Biochemist: The starting design is an 88-residue minibinder: SYQDLQDDIHVLLREFVRGMRAGDSATENRQLRKMADRIEQYQRENGVDSKALKRLVALLRTAVRKNSRRLKREARAGLFLLLIYRVN

Its target is a DsrE family protein from Archaeoglobaceae: MISIIIHSGEWDRIYHAFSIASTYSALDKKVKVFLTYWAIETIVRGKFDCGSEEKNEKIRKGMEEGKIKTLDEMIKLGKEFGNLEIIICSGSMEVLGIKEEELPDWVDRVGGLAEQLMEAEKVIFV

The predicted pose of the binder on its target:
């Protein structure tokens, strides 16, 4: 199993991490995305922030011009054409005060870090 | 348009993946050929000379010719990326 742990709150890093996860899944790798801290906050609170206004403008324009799909569209395609599981860190949710009902519909379950690391043969931290 | 290509590939890829999950090589190979033809059609109709799309077509046709499970997985990943990003 490949564990992709997403910690960054920067929207473009989150997007690319899901692109990597989905591509591995399309290559028949068992992939679990583990969302932590600022990645959860960005996703749940809908913050489009790539770390600077220059980056924000470039990425937003790319989406508006159809050069890349939205995050939701990309994740749905990744699940359709691969075996992608998306897990939210329960500890991070507690620290941030985020409830399960606030989560996007594409989140598969809430889980812990120990479970991830016990199954993982490879860990990619973003 | 590129979006029209993506929409057509999405439909064909769905059936290809259904074939892969069922172990149906005939469906797999048929869908791969259709997708290769559709990408080549897009390039002809739009005057596009994309090396990336040509490499993808070559991968699809080689996967069919060799009936290789590994190459078909690589093809699926390349086609997924075509749906997500505009390939130049």
């Amino acid at each position: 199993m490949i564990s992709i742990i997403i910690h960054s709150g920067e929207w473009d890093r989150i997007y690319h991490a899901f692109s990597i996860a989905s591509t591995y899944s399309a290559l028949d790798k068992k992939v679990k995305v583990f969302l932590t801290y600022w990645a959860i906050e960005t996703i749940v609170r809908g913050k489009f922030d790539c770390g600077s206004e220059e980056k924000n403008e470039k990425i937003r324009k790319g989406m508006e011009e159809g050069k890349i799909k939205t995050l939701d569209e990309m994740i749905k395609l990744g699940k359709e054409f691969g075996n992608l599981e998306i897990i939210i860190c329960s500890g991070s949710m507690e620290v941030l005060g985020i409830k399960e009902e606030e989560l996007p519909d594409w989140v598969d379950r809430v889980g812990g870090l120990a479970e991830q690391l016990m199954e993982a043969e490879k860990v990619i931290f973003v | 348009s590129y979006q029209d290509l993506q929409d057509d590939i999405h439909v064909l890829l769905r059936e290809f993946v259904r074939g892969m999950r069922a172990g149906d090589s005939a469906t797999e190979n048929r869908q791969l050929r259709k997708m290769a033809d559709r990408i080549e059609q897009y390039q002809r109709e739009n005057g596009v000379d994309s090396k990336a799309l040509k490499r993808l077509v070559a991968l699809l046709r080689t996967a069919v010719r060799k009936n290789s499970r590994r190459l078909k997985r690589e093809a699926r990943a390349g086609l997924f990326l075509l749906l997500i990003y505009r390939v130049n």

How does the binder sit?

Structural biologist: Its helices 1 and 4 gather around target Leu77 and Phe81. Helix 4 also reaches target Ala26 through Asp28, while binder Ile84 and Arg86 form backbone hydrogen bonds with target Lys69 and Lys67. All structures and outcomes here are computed, not measured. Each trial alters the reference, the best design so far.

Biochemist: Is the L13W variant predicted to be the better binder?

Structural biologist: No, worse. In helix 1, Leu13 rests against target Phe81. Tryptophan also reaches target Glu80, but binder His10 and Leu83 lose Phe81 as Arg76 and Phe80 gain it. The bulky ring may disturb the shared packing.

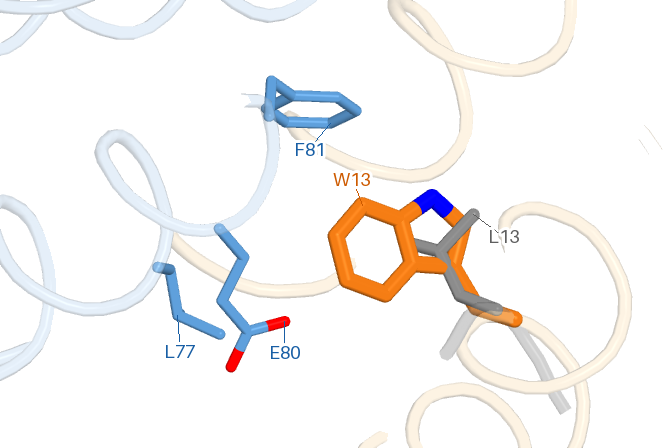
L13W beside target Leu77, Glu80 and Phe81, with the old side chain gray, the new orange and target residues blue. In every panel, a dashed line is a polar contact in that particular model; the text counts only contacts that most of the models share.

Biochemist: With L13M/Q43M/R73I, does the binder become less sticky?

Structural biologist: No, it is predicted to be stickier and becomes the reference. Met13 keeps target Phe81, and position 43 stays off the interface. In helix 4, Ile73 trades arginine's salt bridge to target Asp28 for added packing on target Leu27, while binder Arg69 takes over the bridge. No swap can take sole credit here.

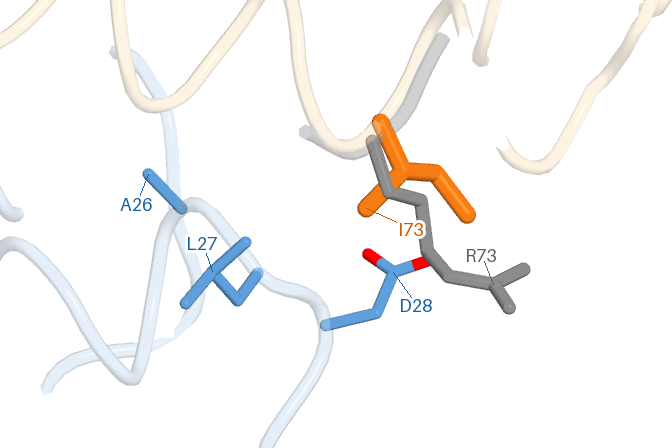
R73I beside target Ala26, Leu27 and Asp28.

Biochemist: Would you expect R14K to loosen the hold?

Structural biologist: No, the modelled hold is about the same, so Arg14 stays. Both positive side chains lie against target Glu80 and Phe81 and pair with the glutamate's charge.

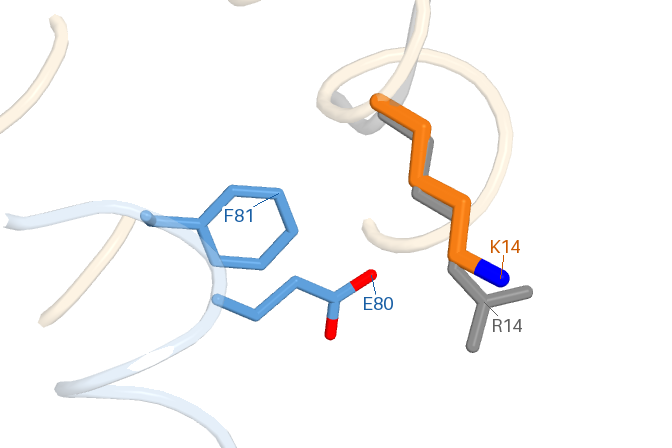
R14K beside target Glu80 and Phe81.

Biochemist: Is Y85I predicted to bind better?

Structural biologist: No, comparably, so Tyr85 stays. This binder loop residue contacts target Tyr15 and Ile68 and hydrogen-bonds to Ser19, whereas isoleucine only grazes target Lys67. Repacking elsewhere may compensate, or those contacts may contribute little.

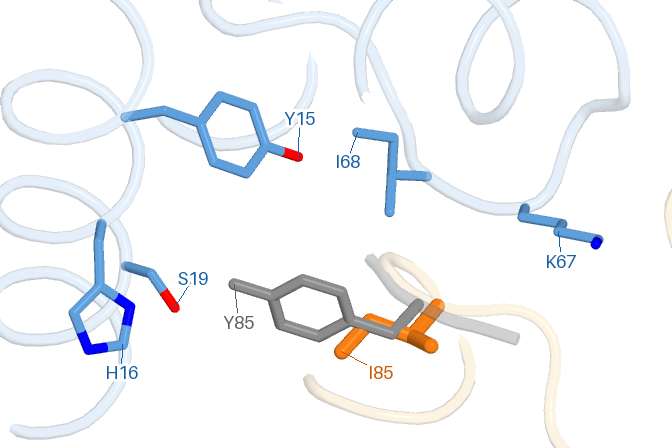
Y85I beside target Tyr15, Ser19, Lys67 and Ile68.

Biochemist: Does R76H/F80L make the binder less sticky?

Structural biologist: No, stickier by prediction, and this is the new reference. In helix 4, His76 loses arginine's salt bridge to target Asp28, keeps Ala26, and adds packing and a hydrogen bond with target Phe81. Leu80 retains target Ser22 and Leu77, exchanging Thr23 and Gly78 for Ala26. This trial alone cannot separate the swaps.

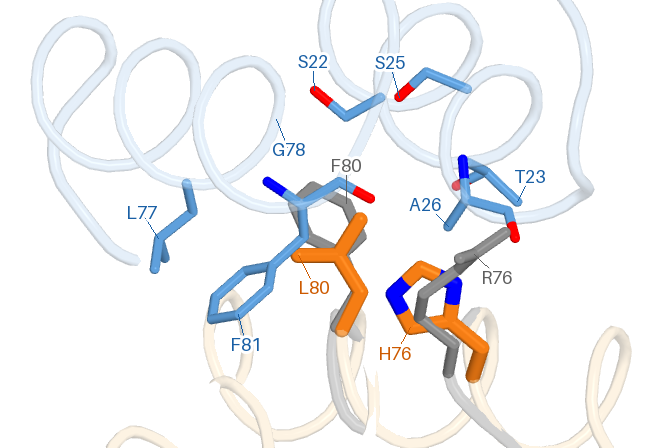
R76H/F80L beside target Ser22, Ala26, Leu77 and Phe81.

Biochemist: Would you expect L80V/I84L to loosen the hold?

Structural biologist: Yes, the predicted hold is far looser. Val80 leaves target Ser22 and Leu77, touching Ala26 and Phe81. Leu84 keeps its backbone bond and target Met74 and adds Leu77, while binder Tyr85 loses target Tyr15. Short, beta-branched valine may fit this helix position poorly, though either swap could be responsible.

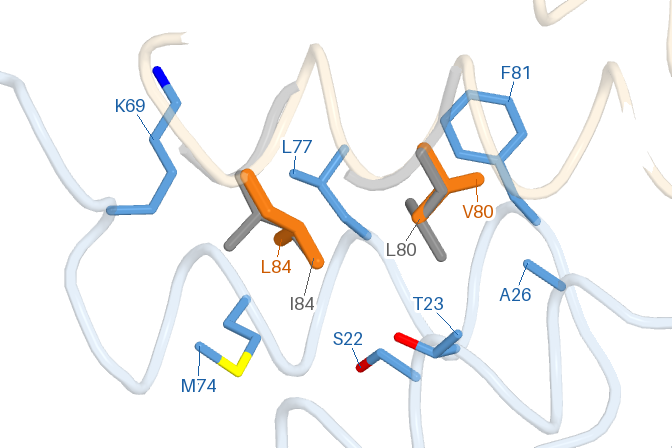
L80V/I84L beside target Ser22, Met74, Leu77 and Phe81.

Biochemist: Is Q31M/A52E/T62E predicted to be the better binder?

Structural biologist: No, comparable, and the reference stands. These positions in helices 2 and 3 have no lasting target contact before or after.

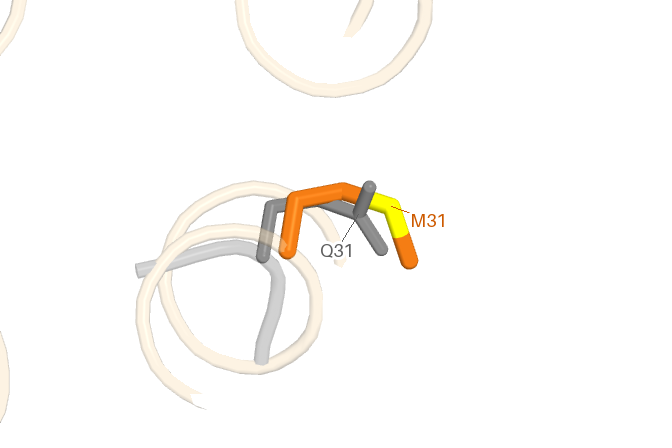
Q31M, with no target residue close enough to draw.

Biochemist: With M13L, is the binder less sticky?

Structural biologist: No, about equally sticky in the prediction, so Met13 stays. Both nonpolar chains meet target Phe81, suggesting that the earlier three-swap gain owes little to methionine here.

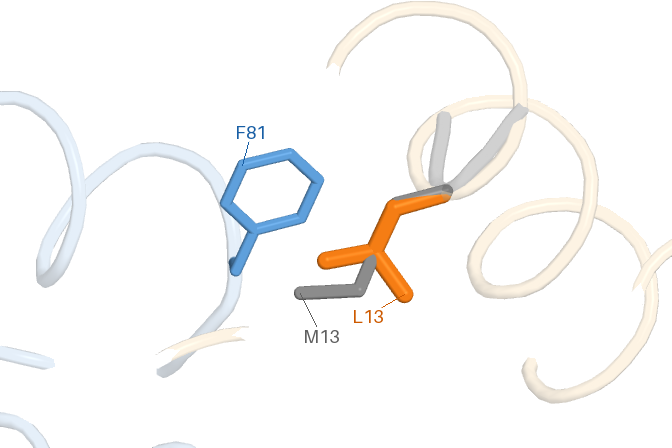
M13L beside target Phe81.

Biochemist: Would E74L loosen the hold?

Structural biologist: Yes, the computed hold loosens. Either side chain at this helix 4 position merely brushes target Leu27, so the contacts don't explain the loss.

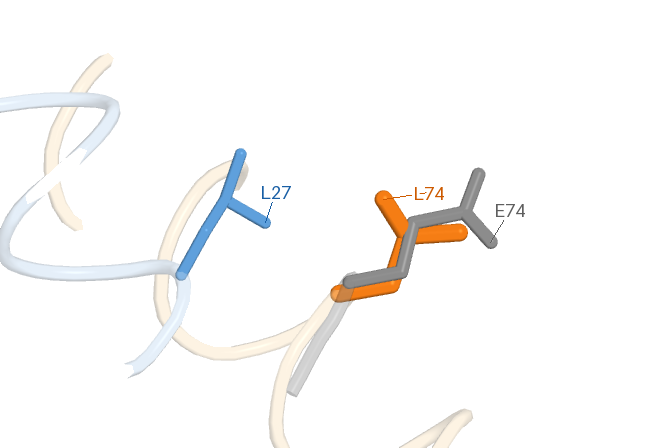
E74L beside target Leu27.

Biochemist: Is E45D/H76R/R86G predicted to bind better?

Structural biologist: No, worse. Position 45 remains off the interface. Arg76 regains target Asp28 but gives up Phe81. Gly86 keeps the backbone bond to target Lys67 without arginine's packing, and may make the binder's tail too flexible, though the swaps aren't separated here.

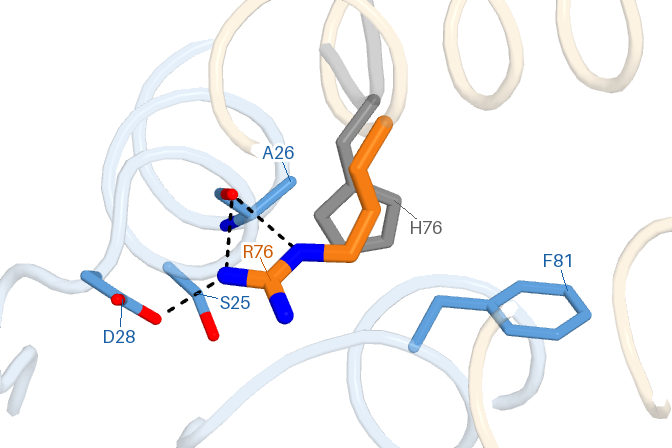
H76R beside target Ala26, Asp28 and Phe81.

Biochemist: Does H76P/A77D/R86W make it less sticky?

Structural biologist: Yes, far less by prediction, and its placement is too uncertain to assign contacts. Proline may disrupt helix 4, and aspartate puts a charge where Ala77 meets nonpolar target Leu27. Tryptophan's effect near target Lys67 is unclear.

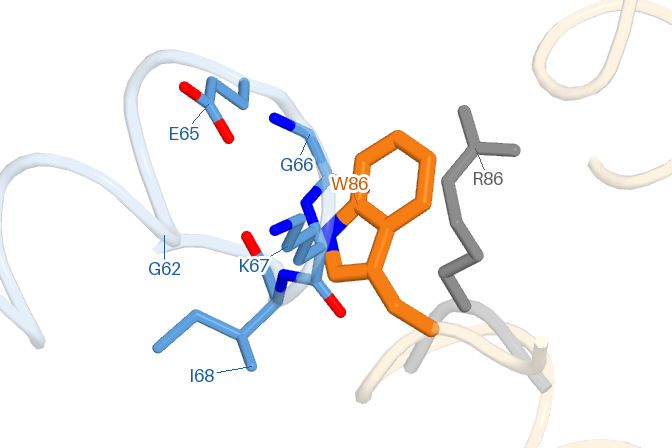
R86W laid onto the earlier design's pose, beside target Glu65, Gly66, Lys67 and Ile68.

Biochemist: Would you expect H10K/M13F/H76K to loosen the hold?

Structural biologist: No, the expected hold is much the same, and the reference stays. Lys10 exchanges target Glu80 and Phe81 for Leu77, while Phe13 keeps target Phe81. Lys76 leaves that ring and pairs with target Asp28, which binder Arg69 releases. Gains and losses may cancel.

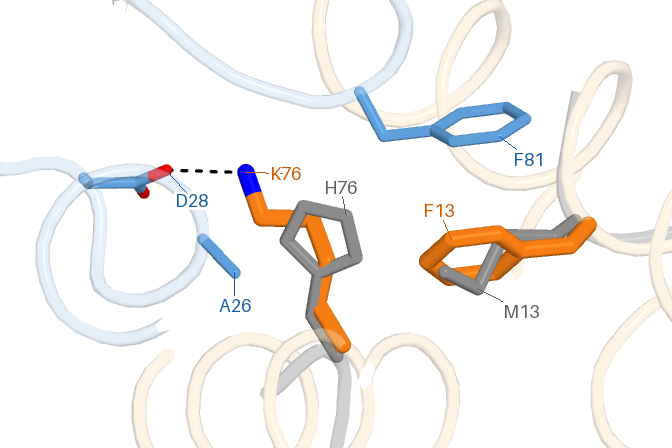
M13F/H76K beside target Ala26, Asp28 and Phe81.

Biochemist: Is H76R alone predicted to be the better binder?

Structural biologist: Yes, better, and it becomes the reference. Arginine gives up target Phe81, keeps the hydrogen bond to target Ala26's backbone and restores the Asp28 salt bridge; binder His10 also regains target Leu77. Its long, charged side chain seems suited to making both polar contacts. This points to F80L as the source of the R76H/F80L gain, and to E45D, R86G or both for the E45D/H76R/R86G loss.

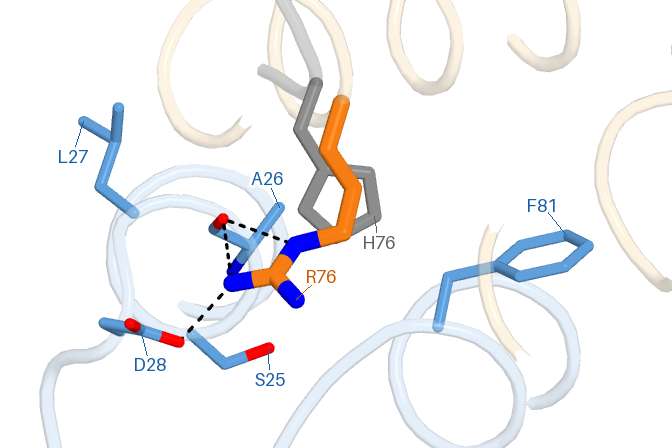
H76R beside target Ala26, Leu27, Asp28 and Phe81.

Biochemist: On this reference, does M13L make the binder less sticky?

Structural biologist: No, predicted stickiness is similar, and Met13 remains. Leucine again covers target Phe81. Binder Arg14 gains packing against target Glu80, while binder Arg76 loses its packing against target Ala26.

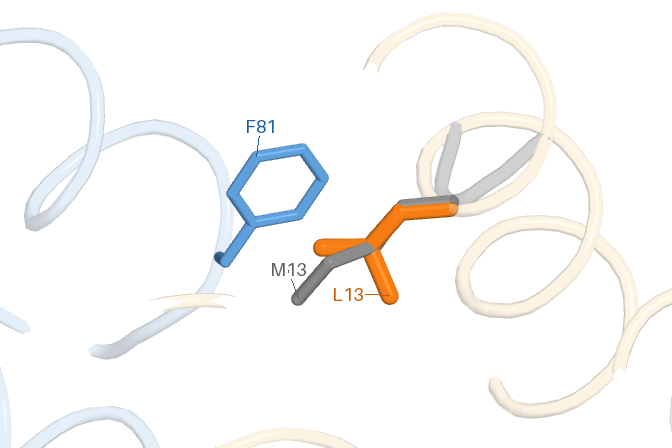
M13L beside target Phe81.

Biochemist: Would R76K/L83W loosen the hold?

Structural biologist: Yes, the modelled hold loosens greatly. Lys76 keeps the salt bridge, but its hydrogen bond moves from target Ala26 to Phe81. In helix 4, Leu83 spans target Leu77 and Phe81, whereas tryptophan touches only Leu77. Since an earlier combination tolerates Lys76, I suspect tryptophan's bulk, without proof.

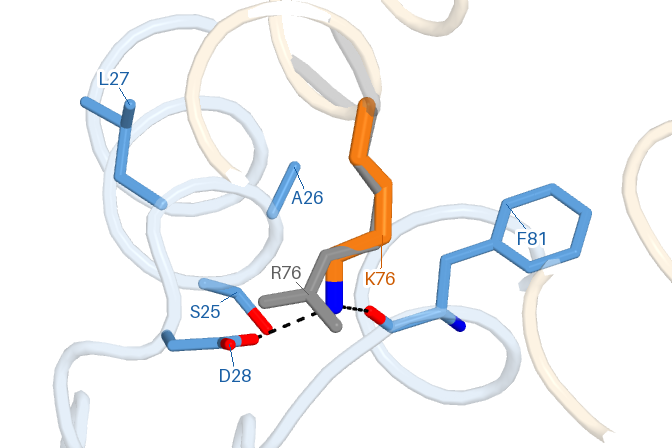
R76K beside target Ala26, Asp28 and Phe81.

Biochemist: Is L80T/L81S/R86Y predicted to bind better?

Structural biologist: No, far worse. Thr80 loses target Ser22 and Leu77 and only skims Ala26 and Phe81. Binder Ser81 loses leucine's faint contact with target Ser19 and Thr23, while Tyr86 preserves the contacts with target Lys67. Replacing two leucines with small polar residues plausibly erodes helix 4's packing.

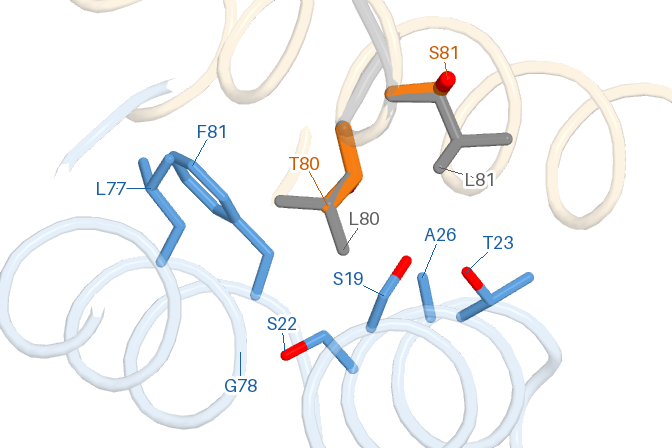
L80T/L81S beside target Ser19, Ser22, Thr23, Ala26, Leu77 and Phe81.

Biochemist: With Q3R/M13L/I84T, does it become less sticky?

Structural biologist: Yes, it is predicted to be less sticky. Arg3 loses glutamine's hydrogen bond to target Lys69, perhaps through charge repulsion, and binder Gln6 loses its bond there too. Thr84 keeps the backbone bond and target Met74 but offers less nonpolar surface. Leu13 still meets target Phe81 and is neutral alone, so the other swaps are likelier causes.

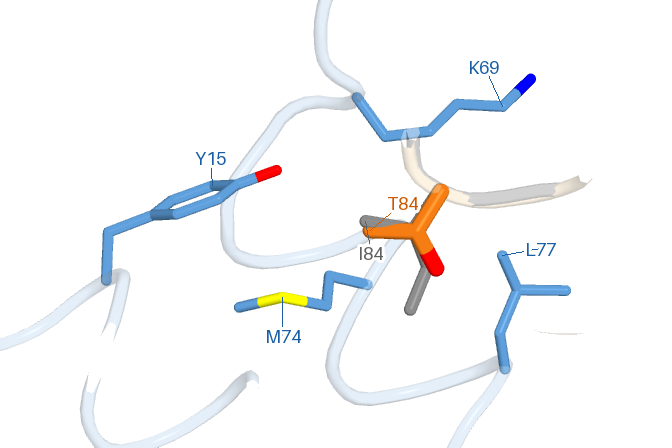
I84T beside target Tyr15, Lys69, Met74 and Leu77.

Biochemist: Which design comes out best overall?

Structural biologist: The one carrying L13M/Q43M/R73I/F80L, predicted to bind far better than the start, with a confidently modelled interface: SYQDLQDDIHVLMREFVRGMRAGDSATENRQLRKMADRIEQYMRENGVDSKALKRLVALLRTAVRKNSRRLKIEARAGLLLLLIYRVN

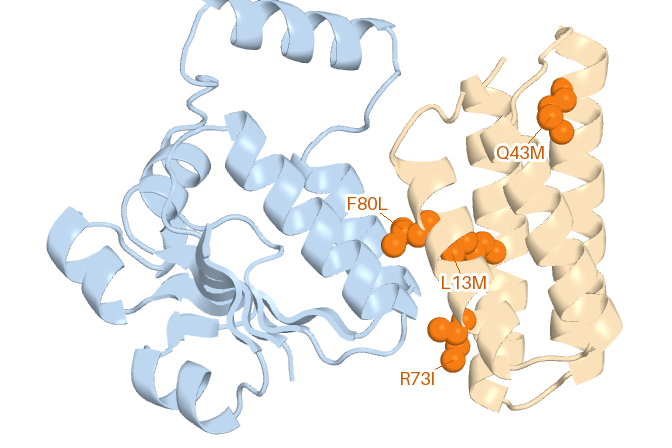
The final complex, with the target pale blue, the binder pale orange and side chains that differ from the start as orange spheres.

Biochemist: What does this target want from a binder?

Structural biologist: The predictions favor medium-sized nonpolar side chains around target Leu77 and Phe81. Binder position 80 does best with leucine, supported by Leu83 and Ile84. Position 13 accepts leucine or methionine, and phenylalanine in one combination. Near target Ala26 through Asp28, they favor binder Arg76 for its hydrogen bond and salt bridge, with Ala77 and probably Ile73 against target Leu27. At the target's Lys67 to Lys69 loop, the best design keeps backbone bonds from positions 84 and 86 and hydrogen bonds from Gln3 and Gln6.

They disfavor binder Trp13 and Leu74. Less certainly, because the swaps come in groups, they argue against valine or threonine at 80, tryptophan at 83, proline at 76, aspartate at 77 and glycine at 86.